# Side-chain swaps in a minibinder against 5-carboxymethyl-2-hydroxymuconate Delta-isomerase

The surface this binder covers is a mostly helical patch on bacterial 5-carboxymethyl-2-hydroxymuconate Delta-isomerase, built from two separate stretches of the enzyme's chain. The binder has 68 residues and meets it with an N-terminal loop and two helices.

Target sequence: MPHCILEYSSNIIDQPDYRALLLTIHDTLMQSGQFELADIKSRVIRHEQFLIGDGNPALAFVTCTLQLLAGRSDAVKTALAEALQQRLVAAFPRSLAQLQCSITVQLCDIHRASYQRKVGSTTP

Starting binder: QSLGISYPELARPLRDQLAAWREVLAEASEREGGEEMKRTASAAIPQILRSLAYYRRYYRRQARRQHQ

Predicted starting complex, target first:
């Protein structure tokens, strides 16, 4: 754990290098001191089909969900969310300037007692 | 042990973002009602510059470790 899920509507104008963006997100998470790099798992999902409000094509979204094990303080979680928000805002200048693009970050606490994890061999 | 991406591959999209924010800042500074976007751009530009500097140092450290 953690899992980072970056999602965006297909009308986003910016074309960031998403592998590079995910790397900057991993760096942001590492700077918090909360995680081990090898445990951070991220993905990007482009939503080809989406609807916002009444379907106005000028509306767009970018959203990032960080799933992390429960037990961290509100201060730690707020700092994580703020740092991630700054990274996302920086990555979408054209969409922010030319669309009504929302950028949101939310953290989801994962229930510790039910969490299951298995790690296979790291060598071939 | 590498990040799976080279410094040039990482830096290129960051420099593209920087150039785009500078354009956004210039446009927002020349019109009325652009203050929020101007603040957003003014915050994003230093963040991108700090990231470029950080990753340059990171890759230099990795190169030295491989030669020791």
């Amino acid at each position: 754990m953690p899992h980072c899920i970056l999602e965006y509507s297909s009308n986003i104008i910016d074309q960031p290098d998403y592998r590079a963006l995910l790397l900057t997100i991993h760096d942001t998470l590492m700077q918090s001191g909360q995680f081990e790099l090898a445990d951070i798992k991220s993905r990007v999902i482009r939503h080809e089909q989406f609807l916002i409000g009444d379907g106005n094509p000028a509306l767009a979204f970018v959203t990032c969900t960080l799933q992390l094990l429960a037990g961290r303080s509100d201060a730690v979680k707020t700092a994580l969310a703020e740092a991630l928000q700054q990274r996302l805002v920086a990555a979408f200048p054209r969409s922010l300037a030319q669309l009504q693009c929302s950028i949101t970050v939310q953290l989801c606490d994962i229930h510790r007692a039910s969490y299951q994890r298995k790690v296979g061999s790291t060598t071939p | 042990q590498s990040l799976g991406i080279s410094y040039p591959e990482l830096a290129r999209p960051l420099r593209d973002q920087l150039a785009a924010w500078r354009e956004v800042l210039a446009e927002a500074s020349e019109r009325e009602g652009g203050e929020e976007m101007k603040r957003t751009a003014s915050a994003a530009i230093p963040q991108i510059l700090r990231s470029l500097a950080y990753y340059r140092r990171y890759y230099r450290r990795q190169a030295r470790r491989q030669h020791q």

All structures and binding effects here come from computer modelling, and none is measured. Each design is compared with the template, meaning the best design up to that point. Swaps always refer to binder residues.

## Ala20Leu + Tyr59Gly

This variant has lower predicted affinity than the template. Binder Ala20, in helix 1, rests against target Pro93, and leucine reaches Arg94 as well. Elsewhere, binder Ile5 loses target Ala20, and binder Gln47 loses its hydrogen bond to the target's Gln86 backbone. Position 59, in helix 2, has no lasting target contact either way. The leucine may shift the fit, or the glycine may loosen its helix; the pair cannot separate these effects.

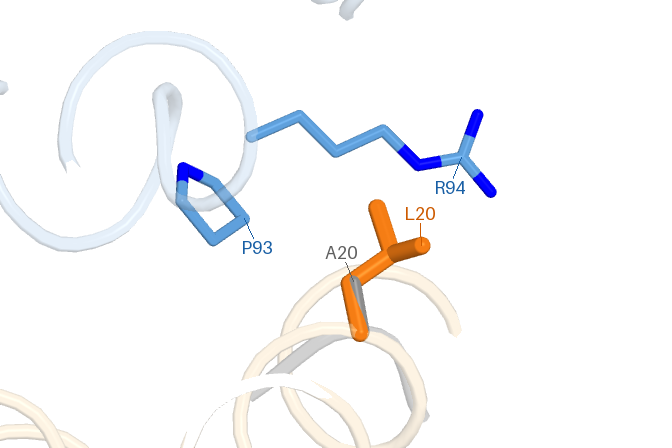
Ala20Leu beside target Pro93 and Arg94, with the old side chain in gray, the new one in orange and target residues in blue. Each close-up shows one of several predicted models, with close polar atoms joined by dashes; a bond that most other predictions lack is treated as absent in the text.

## Trp21Ala

For Trp21Ala, the predicted effect on binding is strongly unfavorable. The helix 1 tryptophan lies against target Val89, Ala90, Pro93 and Leu96 and hydrogen-bonds to the Ala90 backbone. With alanine, no reliable binding arrangement emerges. A methyl group can replace neither the broad ring nor its NH donor, so the swap probably removes an anchor.

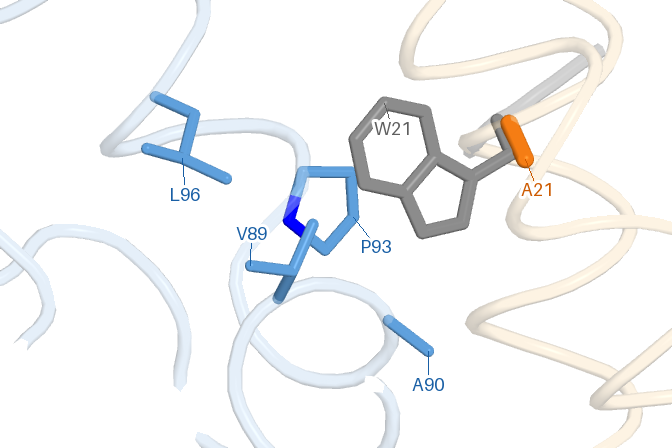
Trp21Ala laid onto the template's pose, with target Val89, Ala90, Pro93 and Leu96.

## Ser6Pro

With Ser6Pro in place, the binder roughly matches the template in predicted binding. Neither residue at this loop position holds on to the target, although the neighboring Ile5 slips off target Ala20. The loop seems to accept proline's rigidity without profiting from it, and the template keeps serine.

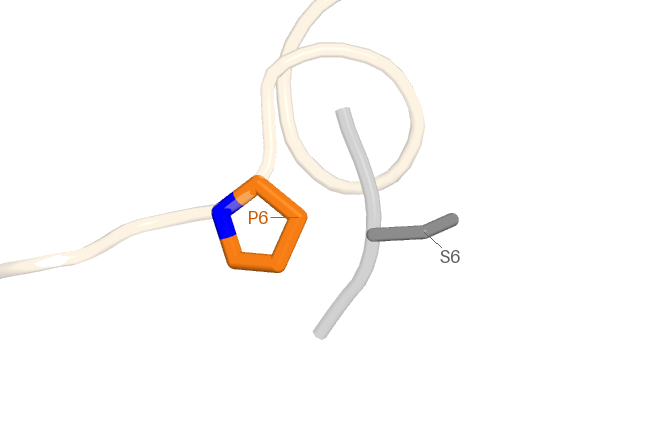
Ser6Pro, with no target residue near enough to draw.

## Gly4Gln

All told, the Gly4Gln variant is predicted to bind about as well as the template. The loop glycine makes a backbone hydrogen bond to target Arg19, whereas glutamine only grazes that residue. The bond apparently contributes little, as can happen where water competes for the same groups. Glycine stays.

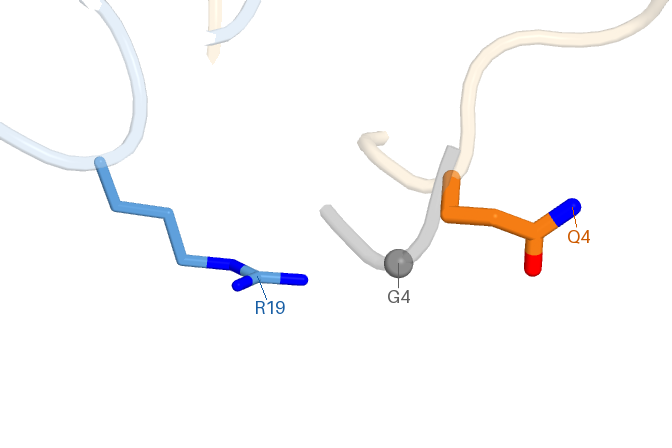
Gly4Gln next to target Arg19.

## Tyr58Leu

The computed verdict on Tyr58Leu is an improved binder. Neither tyrosine nor leucine at this helix 2 position keeps a contact with the target, so contacts do not explain the gain. Leucine favors helices and might steady the binder, but that is a guess. This design becomes the template.

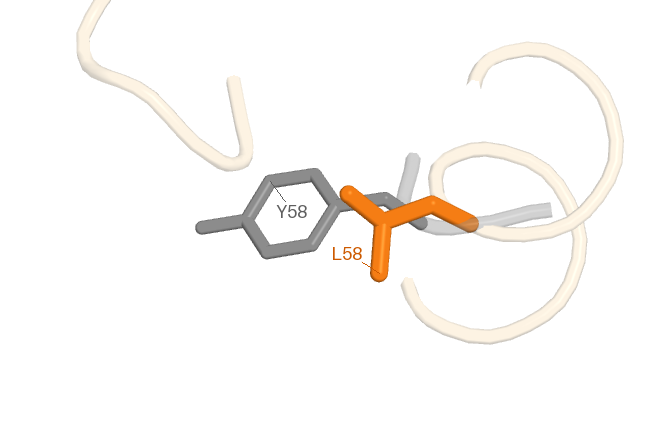
Tyr58Leu, with no target residue within drawing range.

## Gln47Asn

Adding Gln47Asn should make binding weaker, according to the prediction. Gln47, in helix 2, leans on target Gln86 and hydrogen-bonds to its backbone. Asparagine carries the same amide on a chain one carbon shorter and hardly reaches Gln86. The likely problem is too little side chain to span the gap.

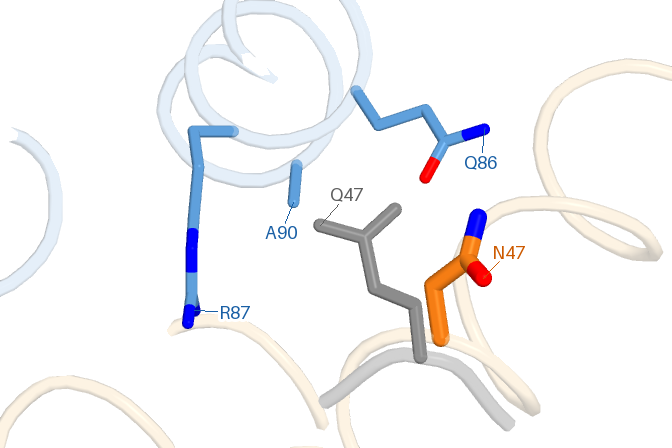
Gln47Asn facing target Gln86, Arg87 and Ala90.

## Tyr55Phe

Predicted affinity for Tyr55Phe is lower than the template's. This helix 2 tyrosine sits against target Thr24 and Asp27 and hydrogen-bonds to Asp27. Phenylalanine keeps the packing but loses the bond, and a gained contact between binder Ala44 and target Ala90 does not compensate. Since only the hydroxyl is removed, the result suggests that the target's carboxylate wants a donor here.

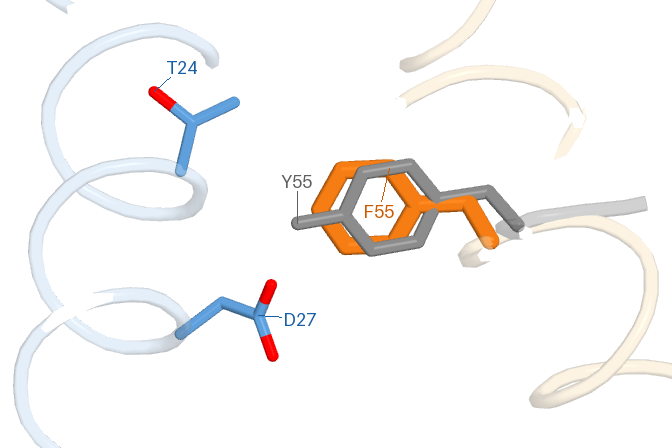
Tyr55Phe against target Thr24 and Asp27.

## Leu10Gln

Looking at Leu10Gln, the modelled outcome is unfavorable. Leu10, early in helix 1, makes a nonpolar contact with target Ala20. Glutamine instead hydrogen-bonds to that residue's backbone and to target Thr24. Binder Tyr55 loses its packing on Thr24, while binder Leu3 picks up target Leu37. An amide must shed water to form such bonds, and here they probably fail to repay that cost and the lost packing.

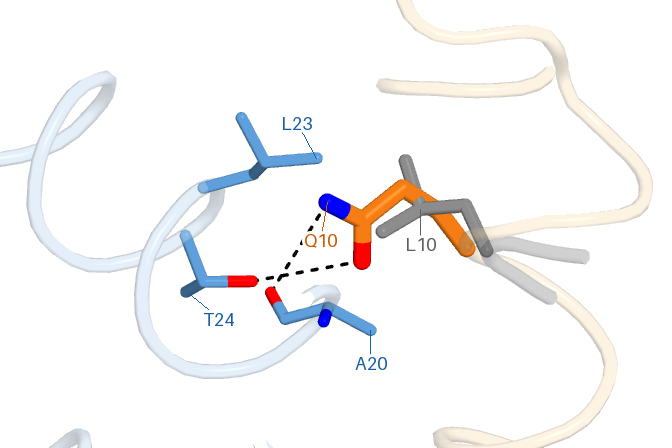
Leu10Gln near target Ala20, Leu23 and Thr24.

## Ala20Phe

With Ala20Phe, the binder falls far short of the template in predicted binding. Alanine fits closely against target Pro93, while the phenylalanine variant has no dependable docked structure. The ring is probably too large for the space. That agrees with the earlier leucine result, although only this design tests position 20 alone.

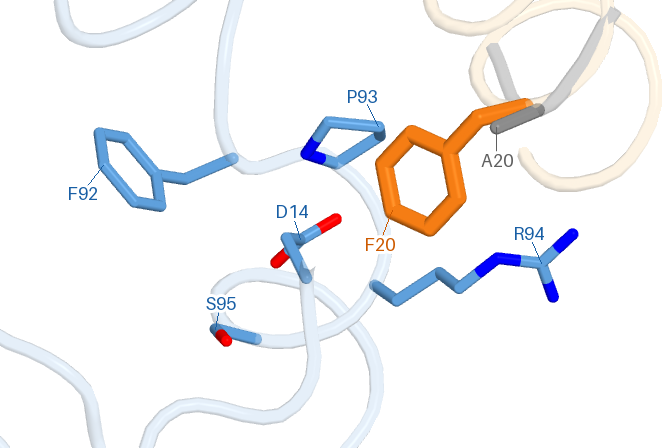
Ala20Phe placed on the template's pose, among target Asp14, Phe92, Pro93, Arg94 and Ser95.

## Leu10Ile

Overall, the Leu10Ile variant is expected to bind much like the template. Isoleucine keeps leucine's contact with target Ala20 and adds Leu23 and Thr24, and binder Pro13 also meets target Ala20. The wider contact brings no clear benefit. Taken with glutamine, this suggests that nonpolar character matters more here than exact shape. Leucine is retained.

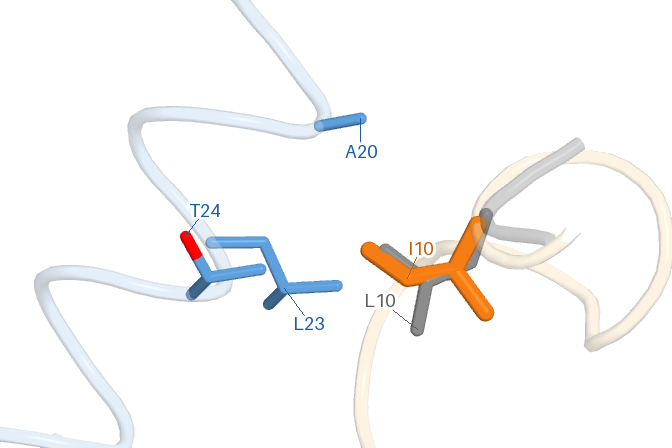
Leu10Ile alongside target Ala20, Leu23 and Thr24.

## Met37Gly

The predicted verdict on Met37Gly is a severely impaired binder. Met37, in helix 2, covers target Leu96 and Ala97, and without it the model cannot place the binder with confidence. Glycine removes a long hydrophobic side chain and also tends to destabilize helices. Either effect could contribute.

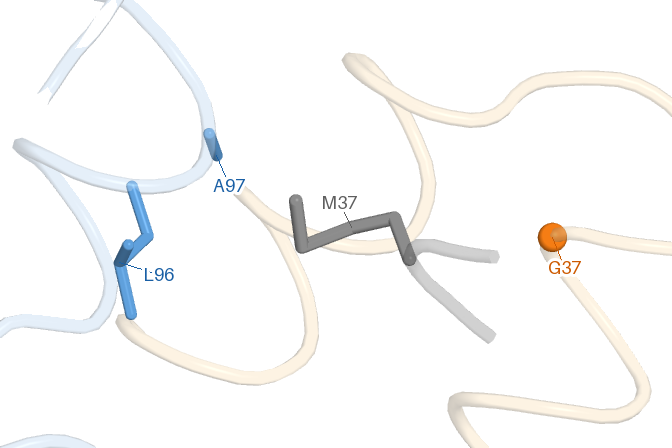
Met37Gly overlaid on the template's pose, with target Leu96 and Ala97.

## Leu10Lys + Thr40Asp

Adding Leu10Lys + Thr40Asp should make predicted binding much weaker. In the template, Leu10 touches target Ala20, and Thr40 in helix 2 just brushes target Val89. The variant yields no trustworthy complex. Both swaps bring a charge near nonpolar surface, where losing water is costly. A lysine penalty would fit the other position 10 results, but the aspartate could be as much to blame.

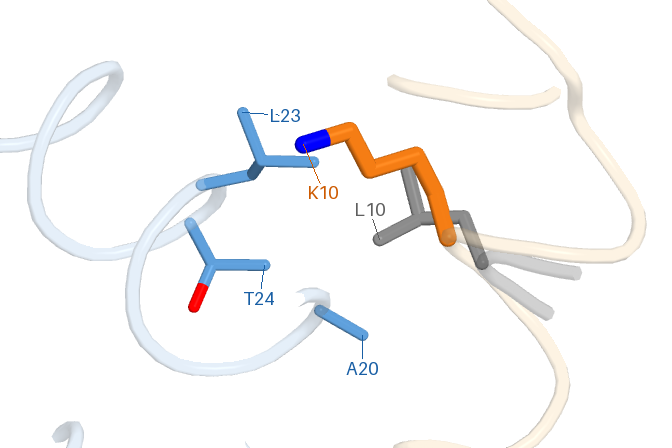
Leu10Lys superimposed on the template's pose, near target Ala20, Leu23 and Thr24.

## Glu23Phe

Glu23Phe has a computed affinity similar to the template's. The helix 1 glutamate forms a salt bridge with target Arg94, while phenylalanine finds no stable partner. Binder Ala44 gains target Ala90, but binder Val24 and Met37 lose target Pro93 and Ala97, respectively. The salt bridge looks dispensable, though the swap offers no advantage and is not kept.

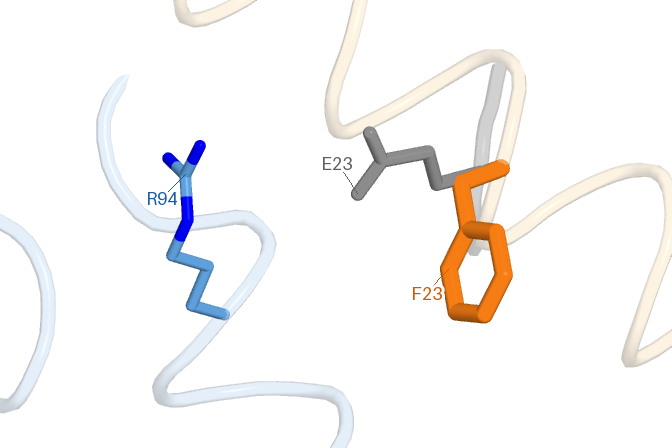
Glu23Phe beside target Arg94.

## Gln47Phe

For Gln47Phe, the binding prediction is favorable. Glutamine's hydrogen bond to the target's Gln86 backbone goes, but the ring spreads across Gln86, Arg87 and Ala90. Long polar side chains have hydrocarbon stems on which an aromatic ring can rest. Together with the asparagine result, this suggests that reach and surface coverage count for more than the amide. Phe47 joins Leu58 in the template.

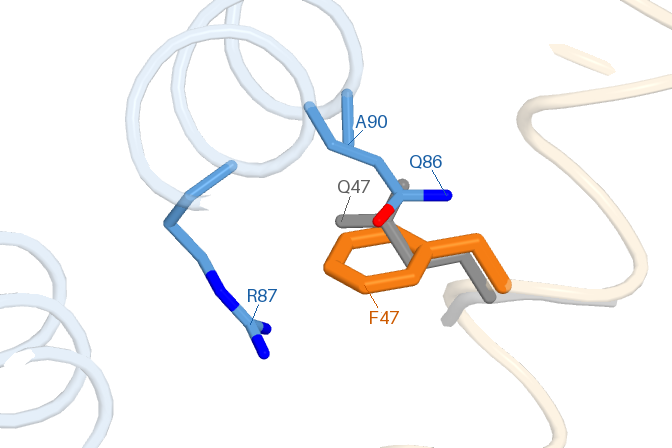
Gln47Phe across target Gln86, Arg87 and Ala90.

## Ile5Val

With Ile5Val in place, the binder is level with the template in the prediction. Both branched side chains reach target Leu23 from the loop, and binder Pro13 gains a contact with target Ala20. Valine seems large enough to preserve this hydrophobic contact, but the template keeps isoleucine.

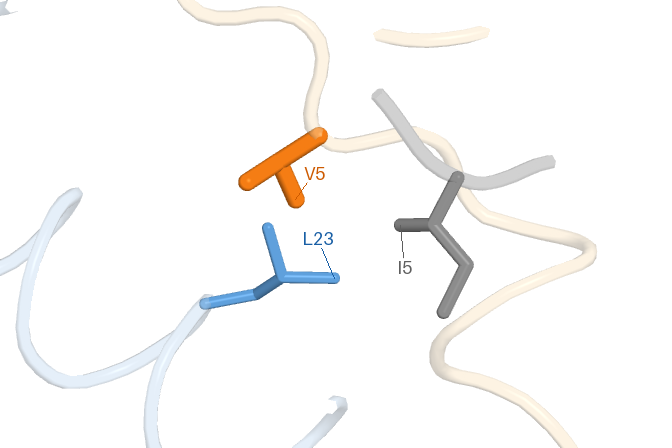
Ile5Val at target Leu23, with the old binder laid onto the new pose.

## Pro13His + Gln62Leu

All told, this variant is predicted to bind more strongly than the template. In helix 1, Pro13 touches target Asp17, and histidine extends that contact to Ala20 and Leu21. Binder Leu3 also gains target Leu23, and binder Gln17 gains target Ala90. Position 62, in helix 2, has no persistent target contact before or after. The histidine's wider coverage is a plausible cause, but neither swap is tested alone. Both enter the template.

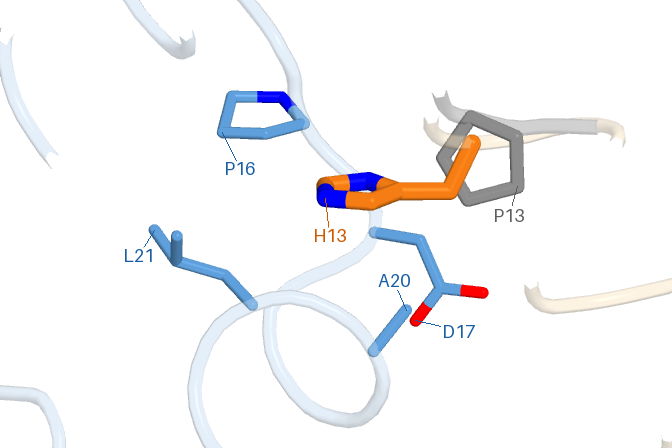
Pro13His near target Pro16, Asp17, Ala20 and Leu21.

## His13Phe + Tyr54Arg

The modelled verdict on this pair is an equivalent binder. Phe13 keeps histidine's contacts and adds target Pro16. In helix 2, Tyr54 packs against and hydrogen-bonds to target Asp27; arginine instead forms a salt bridge with it and touches Gln31. Binder Leu3 loses target Leu23. Each replacement preserves a broad role, a ring at 13 and a partner for Asp27 at 54, though opposing effects could be cancelling. Neither is carried forward.

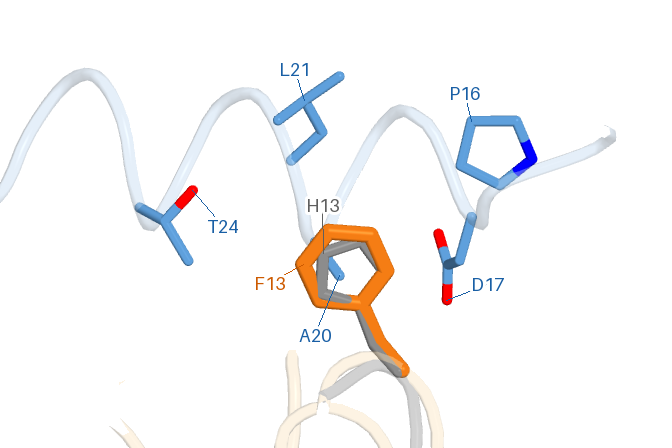
His13Phe with target Pro16, Asp17, Ala20, Leu21 and Thr24.

## Val24Leu + Tyr54Ile

Adding Val24Leu + Tyr54Ile is expected to weaken binding sharply. In the template, Val24 in helix 1 nestles against target Pro93 and Ala97, and Tyr54 bonds to target Asp27. The variant has no convincing bound arrangement. Leucine may crowd the first site, and isoleucine, unlike tyrosine or arginine, offers the carboxylate no side-chain donor. Either swap, or both, could be responsible.

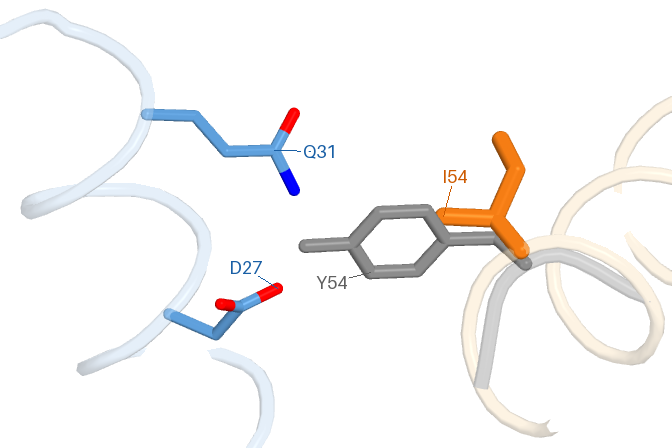
Tyr54Ile set onto the template's pose, with target Asp27 and Gln31.

## Ile48Val + Arg50His

This variant's predicted affinity is close to the template's. Both positions lie in helix 2. Ile48 packs against target Ala90, which the shorter valine only skims. Arg50 has a marginal contact with target Gln86, and histidine keeps none. These contacts appear to carry little weight, and the template is unchanged.

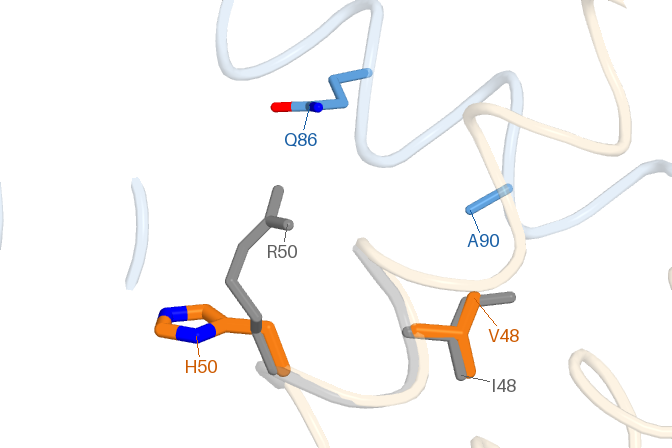
Ile48Val + Arg50His near target Gln86 and Ala90.

## What the target wants from a binder

The best design carries Pro13His + Gln47Phe + Tyr58Leu + Gln62Leu. It is predicted to bind far better than the starting binder, and its interface is modelled with confidence.

Final binder: QSLGISYPELARHLRDQLAAWREVLAEASEREGGEEMKRTASAAIPFILRSLAYYRRLYRRLARRQHQ

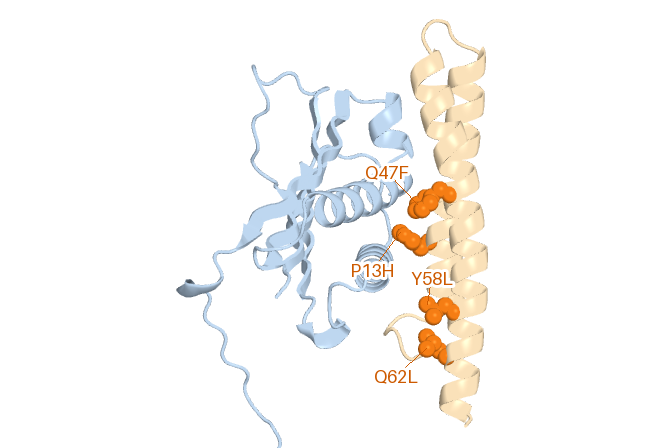
The whole final complex, with the target in pale blue, the binder in pale orange and side chains that differ from the start as orange spheres.

On the target's stretch from Gln86 to Ala97, the predictions favor well-fitted nonpolar packing. Binder Trp21 supplies a large ring and a hydrogen bond to the Ala90 backbone, Met37 covers Leu96 and Ala97, and Phe47 lies over Gln86, Arg87 and Ala90. Facing target Pro93, binder position 20 is best left small, and valine is the safer choice at 24. Binder Ser51 retains a hydrogen bond to target Arg87, but its importance is untested.

On the stretch from Asp17 to Asp27, the predictions favor aliphatic residues at binder positions 5 and 10, even though Leu10 has no steady contact in the final model. A ring appears suitable at 13. Target Asp27 seems to want donors: tyrosine at binder position 55 and probably tyrosine or arginine at 54. Leu58 helps for reasons the contacts do not reveal, and Leu62's own share is unknown.

The predictions argue against stripping the side chains of binder Trp21 or Met37, adding bulk at 20, shortening 47, removing the Tyr55 hydroxyl, or trading hydrophobic packing at 10 for polar bonds.